Biochemist: Let's start with the target, a VWFA domain-containing protein from Sphingomonadaceae; the sequence here may be just one domain of it. VWFA domains are widely known as protein-interaction modules. The binder is a nanobody, numbered sequentially along the chain rather than by an antibody scheme.
Target sequence: MNTITLTPETITEYDFVIGLDASGSMASPSTRYPGKTRWQEAQETIFGLASILGQYDTDGIDIVVFGGSVEVHEGVTADKVASIFQARSPRGSTPLAEAIQKIDALNGDGKKAVALIFTDGEPDDRAAAEAAIVSAAGKLEKDEDFTILFVQIGDDAGAAKFLAHLDDGLTSAKFDIVDTISAAEADKLEPIDLINKAIND
Starting nanobody: QVQLVESGGGLVQAGGSLRLSCAASGITISDFYLGWYRQAPGKERELVAGITAILGRSYYADSVKGRFTISRDNAKNTVYLQMNSLKPEDTAVYYCAAIELYGPLNMYWGQGTQVTVSS

This is the structural model for those sequences.
Amino acid sequence: MNTITLTPETITEYDFVIGLDASGSMASPSTRYPGKTRWQEAQETIFGLASILGQYDTDGIDIVVFGGSVEVHEGVTADKVASIFQARSPRGSTPLAEAIQKIDALNGDGKKAVALIFTDGEPDDRAAAEAAIVSAAGKLEKDEDFTILFVQIGDDAGAAKFLAHLDDGLTSAKFDIVDTISAAEADKLEPIDLINKAIND
Amino acid sequence: QVQLVESGGGLVQAGGSLRLSCAASGITISDFYLGWYRQAPGKERELVAGITAILGRSYYADSVKGRFTISRDNAKNTVYLQMNSLKPEDTAVYYCAAIELYGPLNMYWGQGTQVTVSS
């Protein structure tokens, strides 16, 4: 079994993008954070991740916020993550297909890329989201050049089933670039180990 | 009036230990993401360690992982950084930060404490 084991030295060969679901359902109560919303749960997790991942990508990381509209924030440092959350409130639709398209558009410059997409629900258009993933995979020369890890916030069974479908059911894609994990399981992993999990599936 | 006051810095020989403390007033740290940052001359401020408010999960820069430990004592409204096996490369001004990530954006910093590690 061929397993890639990232070290602090080799992880610098990667670019990181965070996708952040800002749809209306993210205002719902967190199942893991008593008295907090899913939006607030994502905020703590993403701040911690951005702080560590930003040490590997000294240009900062890219953050794509999708809820109603899709906003791209390039080169974000950990100390600026809070301002992104303050400038948005969770509302509106879940334009996952457009978010994936913008994440894919950020890839380049010969580095491998990992996108971590935090979401609590199903997208507006499931077929469009699938097509965006298939298209992104179709552009790749190598399987390892782009990975999408979906991190599910909350415990919605329909969302879990949809994300599992994206992980295992896109048989028309040139490569299997999707992995999934729950937020609870992701929190048990160090950031480098979470990335290792994503790229080795 | 919010204040974060660092203490415990100083001069130490390589291989030694220091414990930094950051006492907060004007906020209740239990609701905050807490961090230790450092800035060496001519370099940008960098994260050393952070600890989340709700689950208490700790994050560490690779350069300090295994040597430094962040902890909090909410009853004393204080966050700590235990620094063991210190190296000359750890020489910097160390800053405590309290970061309100949800609700109104507030980010509070201490004035810093100097840590100097001699070879």
């Amino acid at each position: 079994m061929n397993t890639i084991t990232l070290t602090p030295e080799t992880i610098t060969e990667y670019d990181f993008v965070i996708g952040l679901d800002a749809s209306g359902s993210m205002a719902s109560p967190s199942t893991r954070y008593p008295g907090k919303t899913r939006w607030q749960e994502a905020q703590e997790t993403i701040f911690g991740l951005a702080s560590i991942l930003g040490q590997y990508d000294t240009d900062g990381i890219d953050i794509v916020v999708f809820g109603g509209s899709v906003e791209v924030h390039e080169g974000v440092t950990a100390d600026k993550v809070a301002s992104i959350f303050q400038a948005r409130s969770p509302r509106g639709s879940t334009p996952l297909a457009e978010a994936i398209q913008k994440i894919d558009a950020l890839n380049g410059d010969g580095k491998k890329a990992v996108a971590l997409i935090f979401t609590d629900g199903e997208p507006d258009d499931r077929a469009a989201a699938e097509a965006a993933i298939v298209s992104a995979a179709g552009k790749l020369e190598k399987d390892e050049d782009f990975t999408i890890l979906f991190v599910q916030i909350g415990d919605d069974a329909g969302a879990a089933k949809f994300l599992a479908h994206l992980d295992d059911g896109l048989t028309s894609a040139k490569f299997d670039i999707v992995d999934t994990i729950s937020a609870a399981e992701a929190d048990k992993l160090e950031p480098i180990d979470l990335i290792n999990k994503a790229i080795n599936d | 009036q919010v204040q974060l006051v660092e203490s415990g810095g100083g001069l130490v020989q390589a291989g030694g230990s220091l414990r930094l403390s950051c006492a907060a007033s004007g906020i209740t740290i239990s609701d905050f993401y807490l961090g230790w940052y450092r800035q060496a001359p001519g370099k940008e401020r960098e994260l050393v360690a952070g600890i989340t408010a709700i689950l208490g999960r700790s994050y560490y820069a690779d350069s300090v992982k295994g040597r430094f430990t962040i902890s909090r004592d909410n009853a004393k409204n204080t966050v700590y950084l235990q620094m063991n096996s210190l190296k000359p490369e750890d020489t910097a001004v160390y800053y405590c930060a309290a970061i309100e990530l949800y609700g109104p954006l507030n980010m509070y910093w201490g004035q810093g404490t100097q840590v100097t590690v001699s070879s």
What does the binding site look like?

Structural biologist: It is mostly helical. One stretch of the target, Q40 to Y56, supplies the centre, with F47, G48 and I52 as apolar ground and E41 and E44 as acids. D79, A82 and Q86 lie to one side, D187, E190 and P191 to another, and the loop residues Y33 and K36 complete the surface. In the starting nanobody, CDR2 meets target E44, Y33 and D187, while CDR3 covers target F47, E44 and A82. Everything we discuss is computed, not measured: a model predicts each complex and scores its interface, and the changes in binding are read from that.

Biochemist: Step 1 is Y33R+L101F+Y102K, one replacement in CDR1 and two in CDR3. Could you give me your verdict: a help, a hindrance, or neither for binding the target?

Structural biologist: A hindrance, and a large one by prediction, so the parent sequence stays. Binder Y33 packs against target F47 and G48, L101 against E44 and F47, and Y102 reaches K36, Q40, Q43 and E44. With all three replaced, the model finds no placement it trusts. Two new positive charges near target K36 may contribute, but the three effects can't be separated.

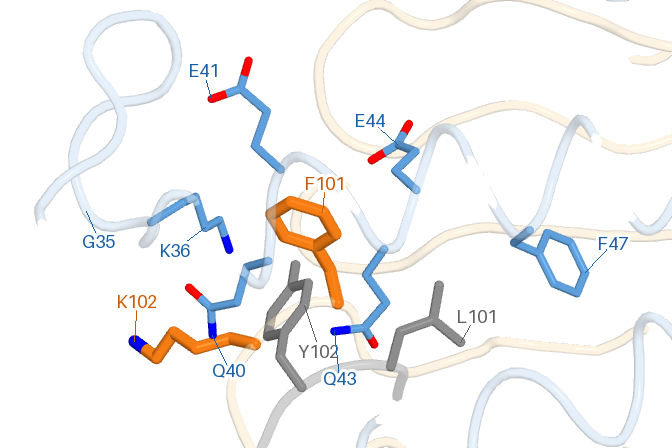
Close-up of L101F and Y102K from step 1, old side chains gray, new ones orange, and target residues, including K36, E44 and F47, blue. Dashes in these pictures mark polar contacts in a single prediction; the text follows the consensus of the predictions, so the two can differ.

Biochemist: Step 2 is L101S alone, in CDR3. What is the expected binding outcome?

Structural biologist: Probably much diminished binding; the parent sequence is kept. Binder L101 lies on target F47 and E44, and its backbone hydrogen-bonds to Q43. With serine, the predicted pose loses its reliability. Serine is small and polar, so it probably gives F47 too little apolar cover. This time a single replacement carries the whole effect.

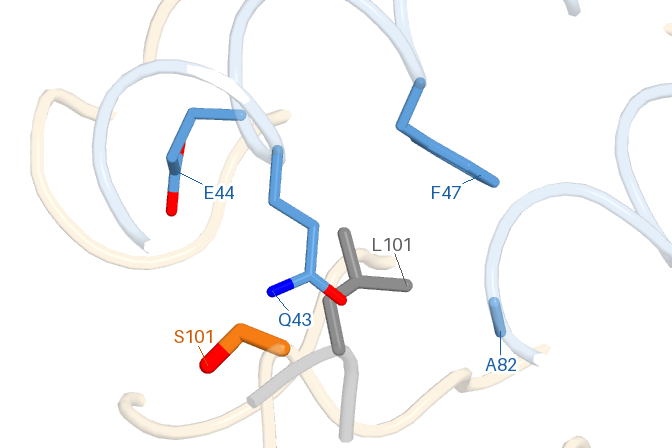
Close-up of L101S with target residues Q43, E44, F47 and A82.

Biochemist: Step 3 pairs T52N in CDR2 with L101I in CDR3. Could that weaken the interaction with the target?

Structural biologist: Yes, it likely weakens it severely, and the parent sequence stands. Binder T52 touches target E44, and L101 covers E44 and F47. Neither new side chain gets a dependable position. Isoleucine is as greasy as leucine but branched differently, so shape may matter at 101; equally, T52N may be to blame.

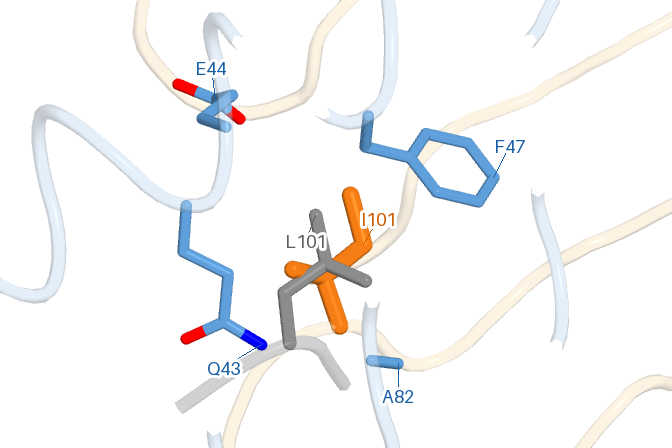
Close-up of L101I with target residues Q43, E44, F47 and A82.

Biochemist: Step 4 tests CDR2 by itself. If we make T52E, do we lose affinity?

Structural biologist: Yes, predicted affinity falls, plainly though less drastically than in the earlier steps. The parent sequence remains. Binder T52 rests against target E44, and glutamate would bring a second negative charge to that acid. Repulsion is the likely reason, although the model offers no firm pose to show it.

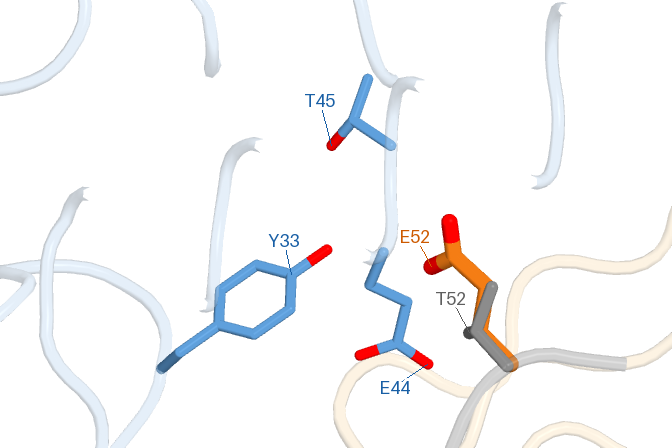
Close-up of T52E with target residues Y33, E44 and T45.

Biochemist: Step 5 is A53G+I99E+Y102W, one replacement in CDR2 and two in CDR3. A help, a hindrance, or neither?

Structural biologist: A hindrance, again a large one in the predictions, so nothing is carried forward. Binder A53 gives a backbone hydrogen bond to target E44, I99 packs against F47, and Y102 spans K36 to E44. The variant has no trustworthy pose. Putting a charged I99E against greasy F47 looks unfavorable, but the trio doesn't tell us what A53G or Y102W does alone.

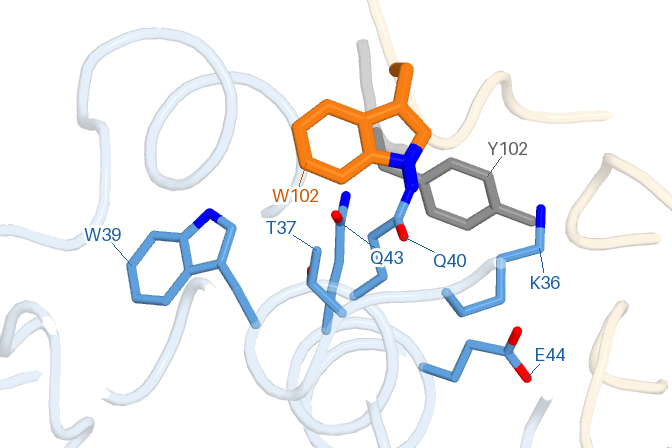
Close-up of Y102W with target residues including K36, W39, Q40 and E44.

Biochemist: Step 6 is Y33V+Y59E, in CDR1 and CDR2. What binding outcome do you expect?

Structural biologist: Probably far weaker binding, and the parent sequence holds. Both tyrosines cover the target's helix: binder Y33 at F47 and G48, Y59 at G48, I52 and P191. Valine offers less surface and glutamate puts charge on an apolar patch, a plausible cause of the lost confidence in the pose. The two shares remain unknown.

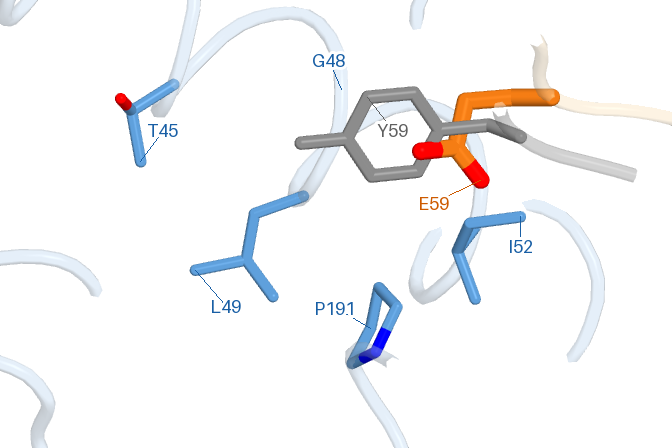
Close-up of Y59E with target residues T45, G48, L49, I52 and P191.

Biochemist: Step 7 is Y33K+I54V+Y102P, one replacement in each CDR. Could it weaken the interaction?

Structural biologist: Yes, a heavy loss is predicted, and the parent sequence is unchanged. Besides the two tyrosines, this alters binder I54, which packs on target Y33, K36 and E44. No reliable arrangement emerges. Losing two aromatic side chains at once probably costs a good deal of contact, while I54V can't be judged in this company.

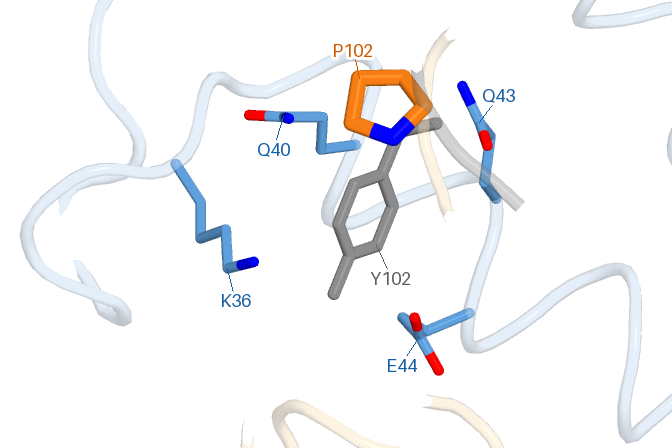
Close-up of Y102P with target residues K36, Q40, Q43 and E44.

Biochemist: Step 8 is a lone CDR2 replacement, R57Y. Do we lose affinity?

Structural biologist: Yes, predicted affinity drops sharply, so R57 stays in the parent sequence. Binder R57 forms a salt bridge with target D187 and hydrogen-bonds to the backbone of D187 and L189. Tyrosine carries no positive charge to pair with that acid, which is the likely problem. The model is not sure of the new pose.

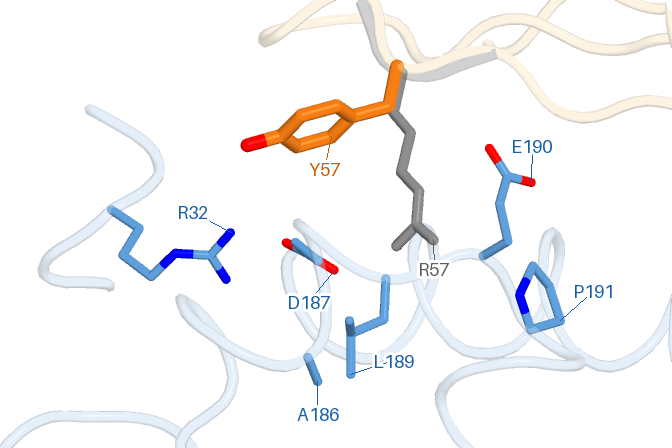
R57Y laid onto the earlier design's pose, with target residues including D187, L189 and E190.

Biochemist: Step 9 is R57K, at the same position. Your verdict?

Structural biologist: A help, by prediction, and K57 enters the parent sequence. Lysine keeps the positive charge, the packing on target D187 and the hydrogen bonds to the backbone of D187 and L189, though the salt bridge is no longer listed. Elsewhere, binder D31 gains a salt bridge with target K36 as I54 loses its contact there. These contacts show why lysine is tolerated, but not clearly why it scores better than arginine.

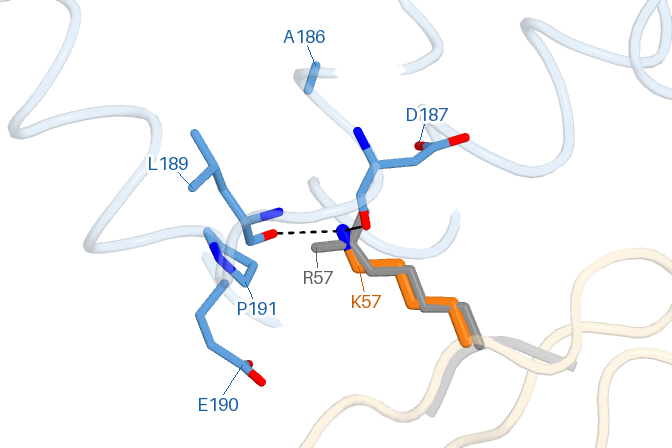
Close-up of R57K with target residues A186, D187, L189, E190 and P191.

Biochemist: Step 10 is I54F, in CDR2. What is the expected outcome?

Structural biologist: Probably improved binding, and F54 joins the parent sequence. Binder I54 now touches only target Y33, plus a backbone hydrogen bond to E44. Phenylalanine keeps both and spreads over K36, Q40, E41 and E44. The larger aromatic surface probably outweighs what goes: the D31 salt bridge with K36 and two minor contacts, from T52 and Y102.

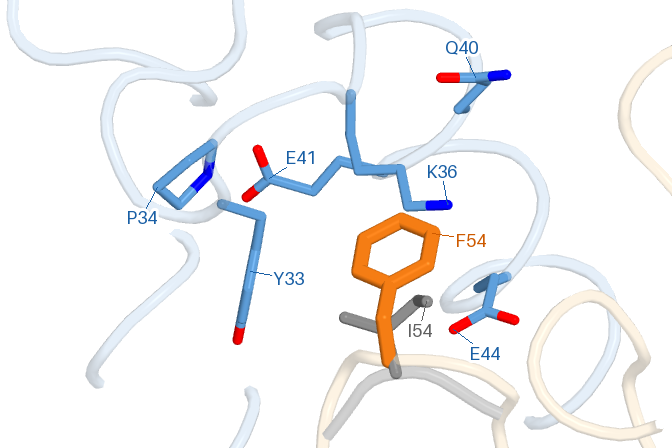
Close-up of I54F with target residues including Y33, K36, Q40, E41 and E44.

Biochemist: Step 11 is Y102F+L105G, both in CDR3. Could this weaken the interaction?

Structural biologist: Unlikely; it should strengthen it, and both replacements are carried forward. Binder F102 loses the tyrosine's hydrogen bond to target E44 but still packs there and on Q40, and adds Q43. G105 makes only slight contact with A82 and Q86, where L105 packed on A82. Binder T52 regains E44, and M107 reaches D79. The ring at 102 seems to matter more than its hydroxyl, though the pair can't be split.

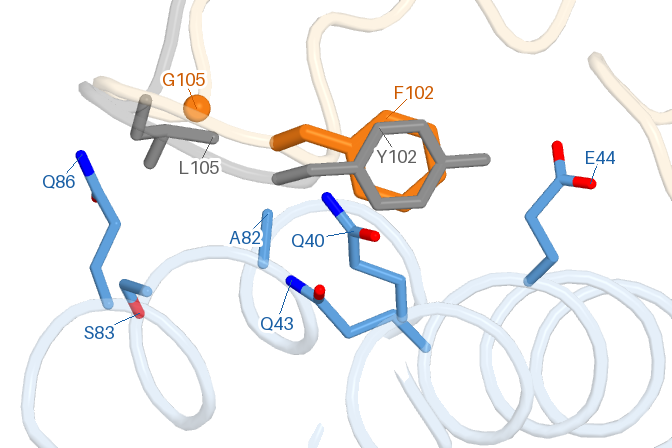
Close-up of Y102F and L105G with target residues including Q40, Q43, E44, A82 and Q86.

Biochemist: Step 12 is M107F, also in CDR3. Do we lose affinity?

Structural biologist: No, predicted affinity is kept at about the same level. With no gain, the parent sequence retains M107. Methionine packs on target D79; phenylalanine leaves it and just grazes F47. One modest contact replaces another, which fits a neutral result.

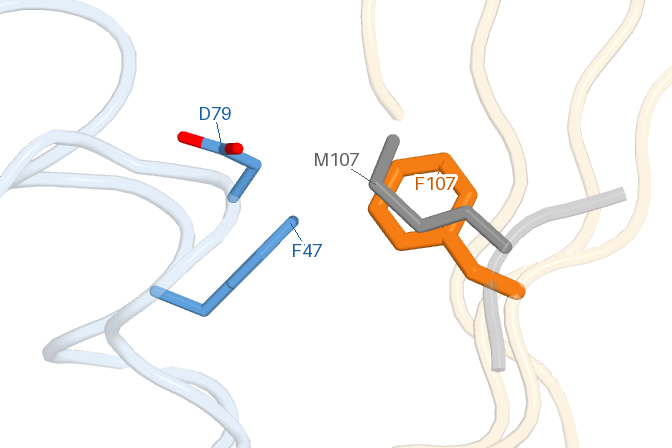
Close-up of M107F with target residues F47 and D79.

Biochemist: Step 13 is L55D+Y59W+P104R, two replacements in CDR2 and one in CDR3. A help, a hindrance, or neither?

Structural biologist: A hindrance, predicted to be large; none of the three is kept. Binder L55 packs on target Y33, E44 and T45 and hydrogen-bonds through its backbone to Y33 and E44. Y59 covers G48, I52 and P191, and P104's backbone bonds to Q86. The pose becomes unreliable. Aspartate beside E44 invites repulsion, a likely contributor, but Y59W and P104R are untested alone.

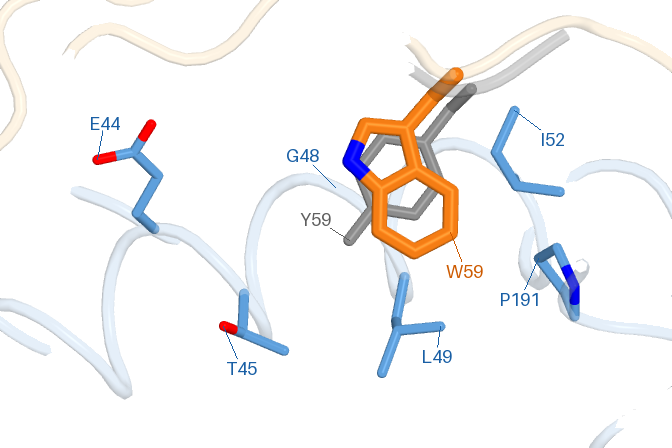
Close-up of Y59W with target residues including E44, G48, I52 and P191.

Biochemist: Step 14 is L55G+K57R+P104S, touching the same two loops. What outcome do you expect?

Structural biologist: Probably improved binding, and all three enter the parent sequence. Binder G55 gives up the leucine's packing but keeps a backbone hydrogen bond to target E44. R57 restores the salt bridge with D187 and keeps its hydrogen bonds to the backbone of D187 and L189. S104 only skims Q86, but L101 now packs on A82 and bonds to Q86 through its backbone. Those gains may offset the losses; the credit belongs to the set.

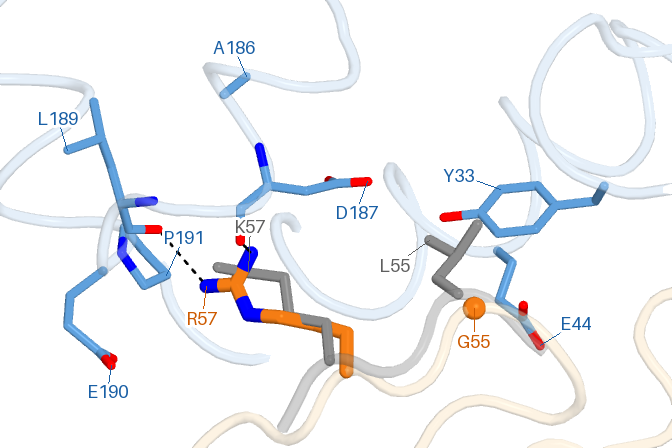
Close-up of K57R and L55G with target residues including Y33, E44, D187 and L189.

Biochemist: Step 15 is L101R, in CDR3. Could it weaken the interaction with the target?

Structural biologist: Yes, it likely weakens it greatly, so L101 stays. Arginine does form a salt bridge with target E44 and a backbone hydrogen bond to Q43. But it loses the packing on F47 and A82 and the bond to Q86, and sits close to K36, which has the same charge. One new ion pair apparently doesn't pay for the lost apolar contact.

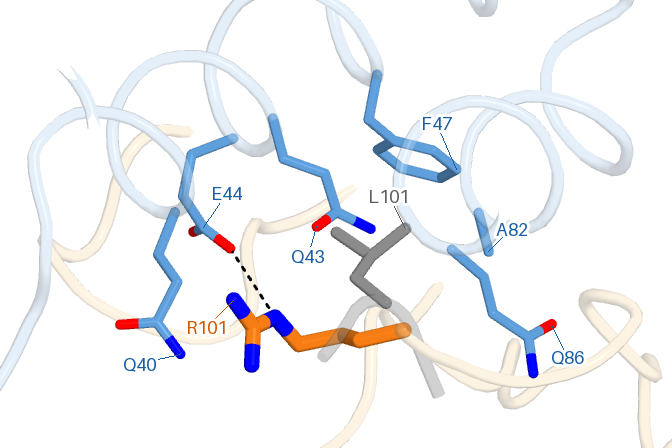
Close-up of L101R with target residues including E44, F47, A82 and Q86.

Biochemist: Step 16 is A53H+G105H, in CDR2 and CDR3. Do we lose affinity?

Structural biologist: Yes, a steep fall is predicted, and the parent sequence stands. Both histidines make contact: H53 packs on target E44 and keeps the backbone hydrogen bond, and H105 packs on A82 and Q86. Meanwhile, binder L101 loses A82 and Q86, and G55 loses its bond to E44. The bulkier side chains may disturb their neighbors, but we can't say which one is responsible.

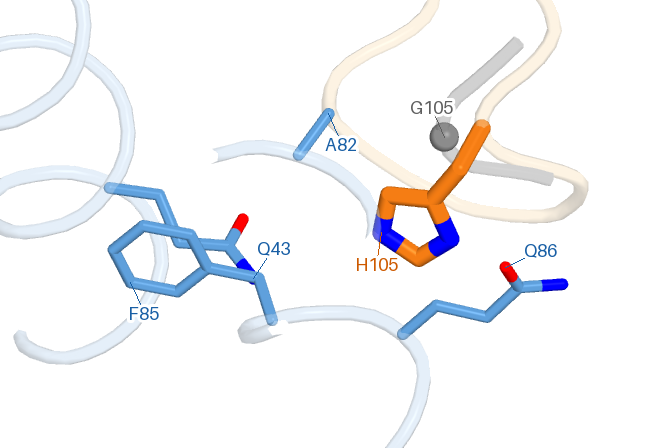
Close-up of G105H with target residues Q43, A82, F85 and Q86.

Biochemist: So which sequence is the overall best, and how does it differ from the start?

Structural biologist: The one from step 14, predicted to be far better than the start, with a confident interface. It carries I54F, L55G, Y102F, P104S and L105G; position 57 is back to arginine.
Final nanobody: QVQLVESGGGLVQAGGSLRLSCAASGITISDFYLGWYRQAPGKERELVAGITAFGGRSYYADSVKGRFTISRDNAKNTVYLQMNSLKPEDTAVYYCAAIELFGSGNMYWGQGTQVTVSS

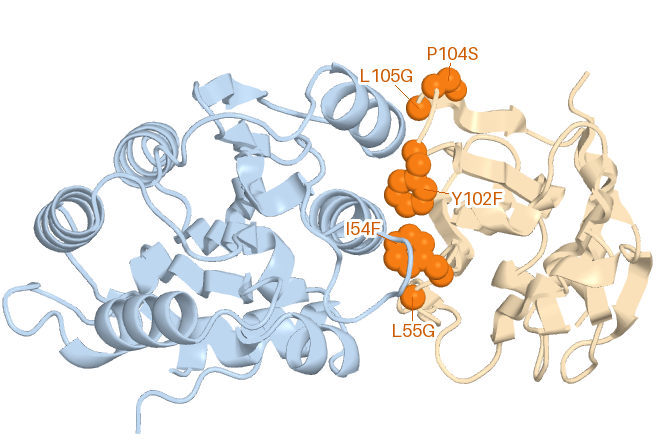
The whole final complex, target pale blue and binder pale orange, with the side chains that differ from the start as orange spheres.

Biochemist: What, then, does this target want from a binder?

Structural biologist: The predictions favor an apolar centre with a positive charge at its edge. At binder position 101, keep leucine over target F47: serine and arginine each fail alone, while isoleucine and phenylalanine fail only in company. At 54, a large aromatic is the clearest single gain, spreading from target Y33 to E44. At 102, phenylalanine works alongside L105G; lysine, proline and tryptophan appear only in failing combinations.

At 57, the target's D187 calls for a positive side chain. Arginine and lysine both serve, and their order isn't settled; tyrosine fails. Tyrosines at 33 and 59 look worth keeping on the target's helix, though their replacements were never tested alone. At 52, keep the small threonine and avoid an acid facing E44. Small residues at 55, 104 and 105 are accepted in the best design, with no separate proof for each, and 107 takes methionine or phenylalanine equally. Above all, avoid trading the contact with F47 for charge, even when a new salt bridge looks tempting.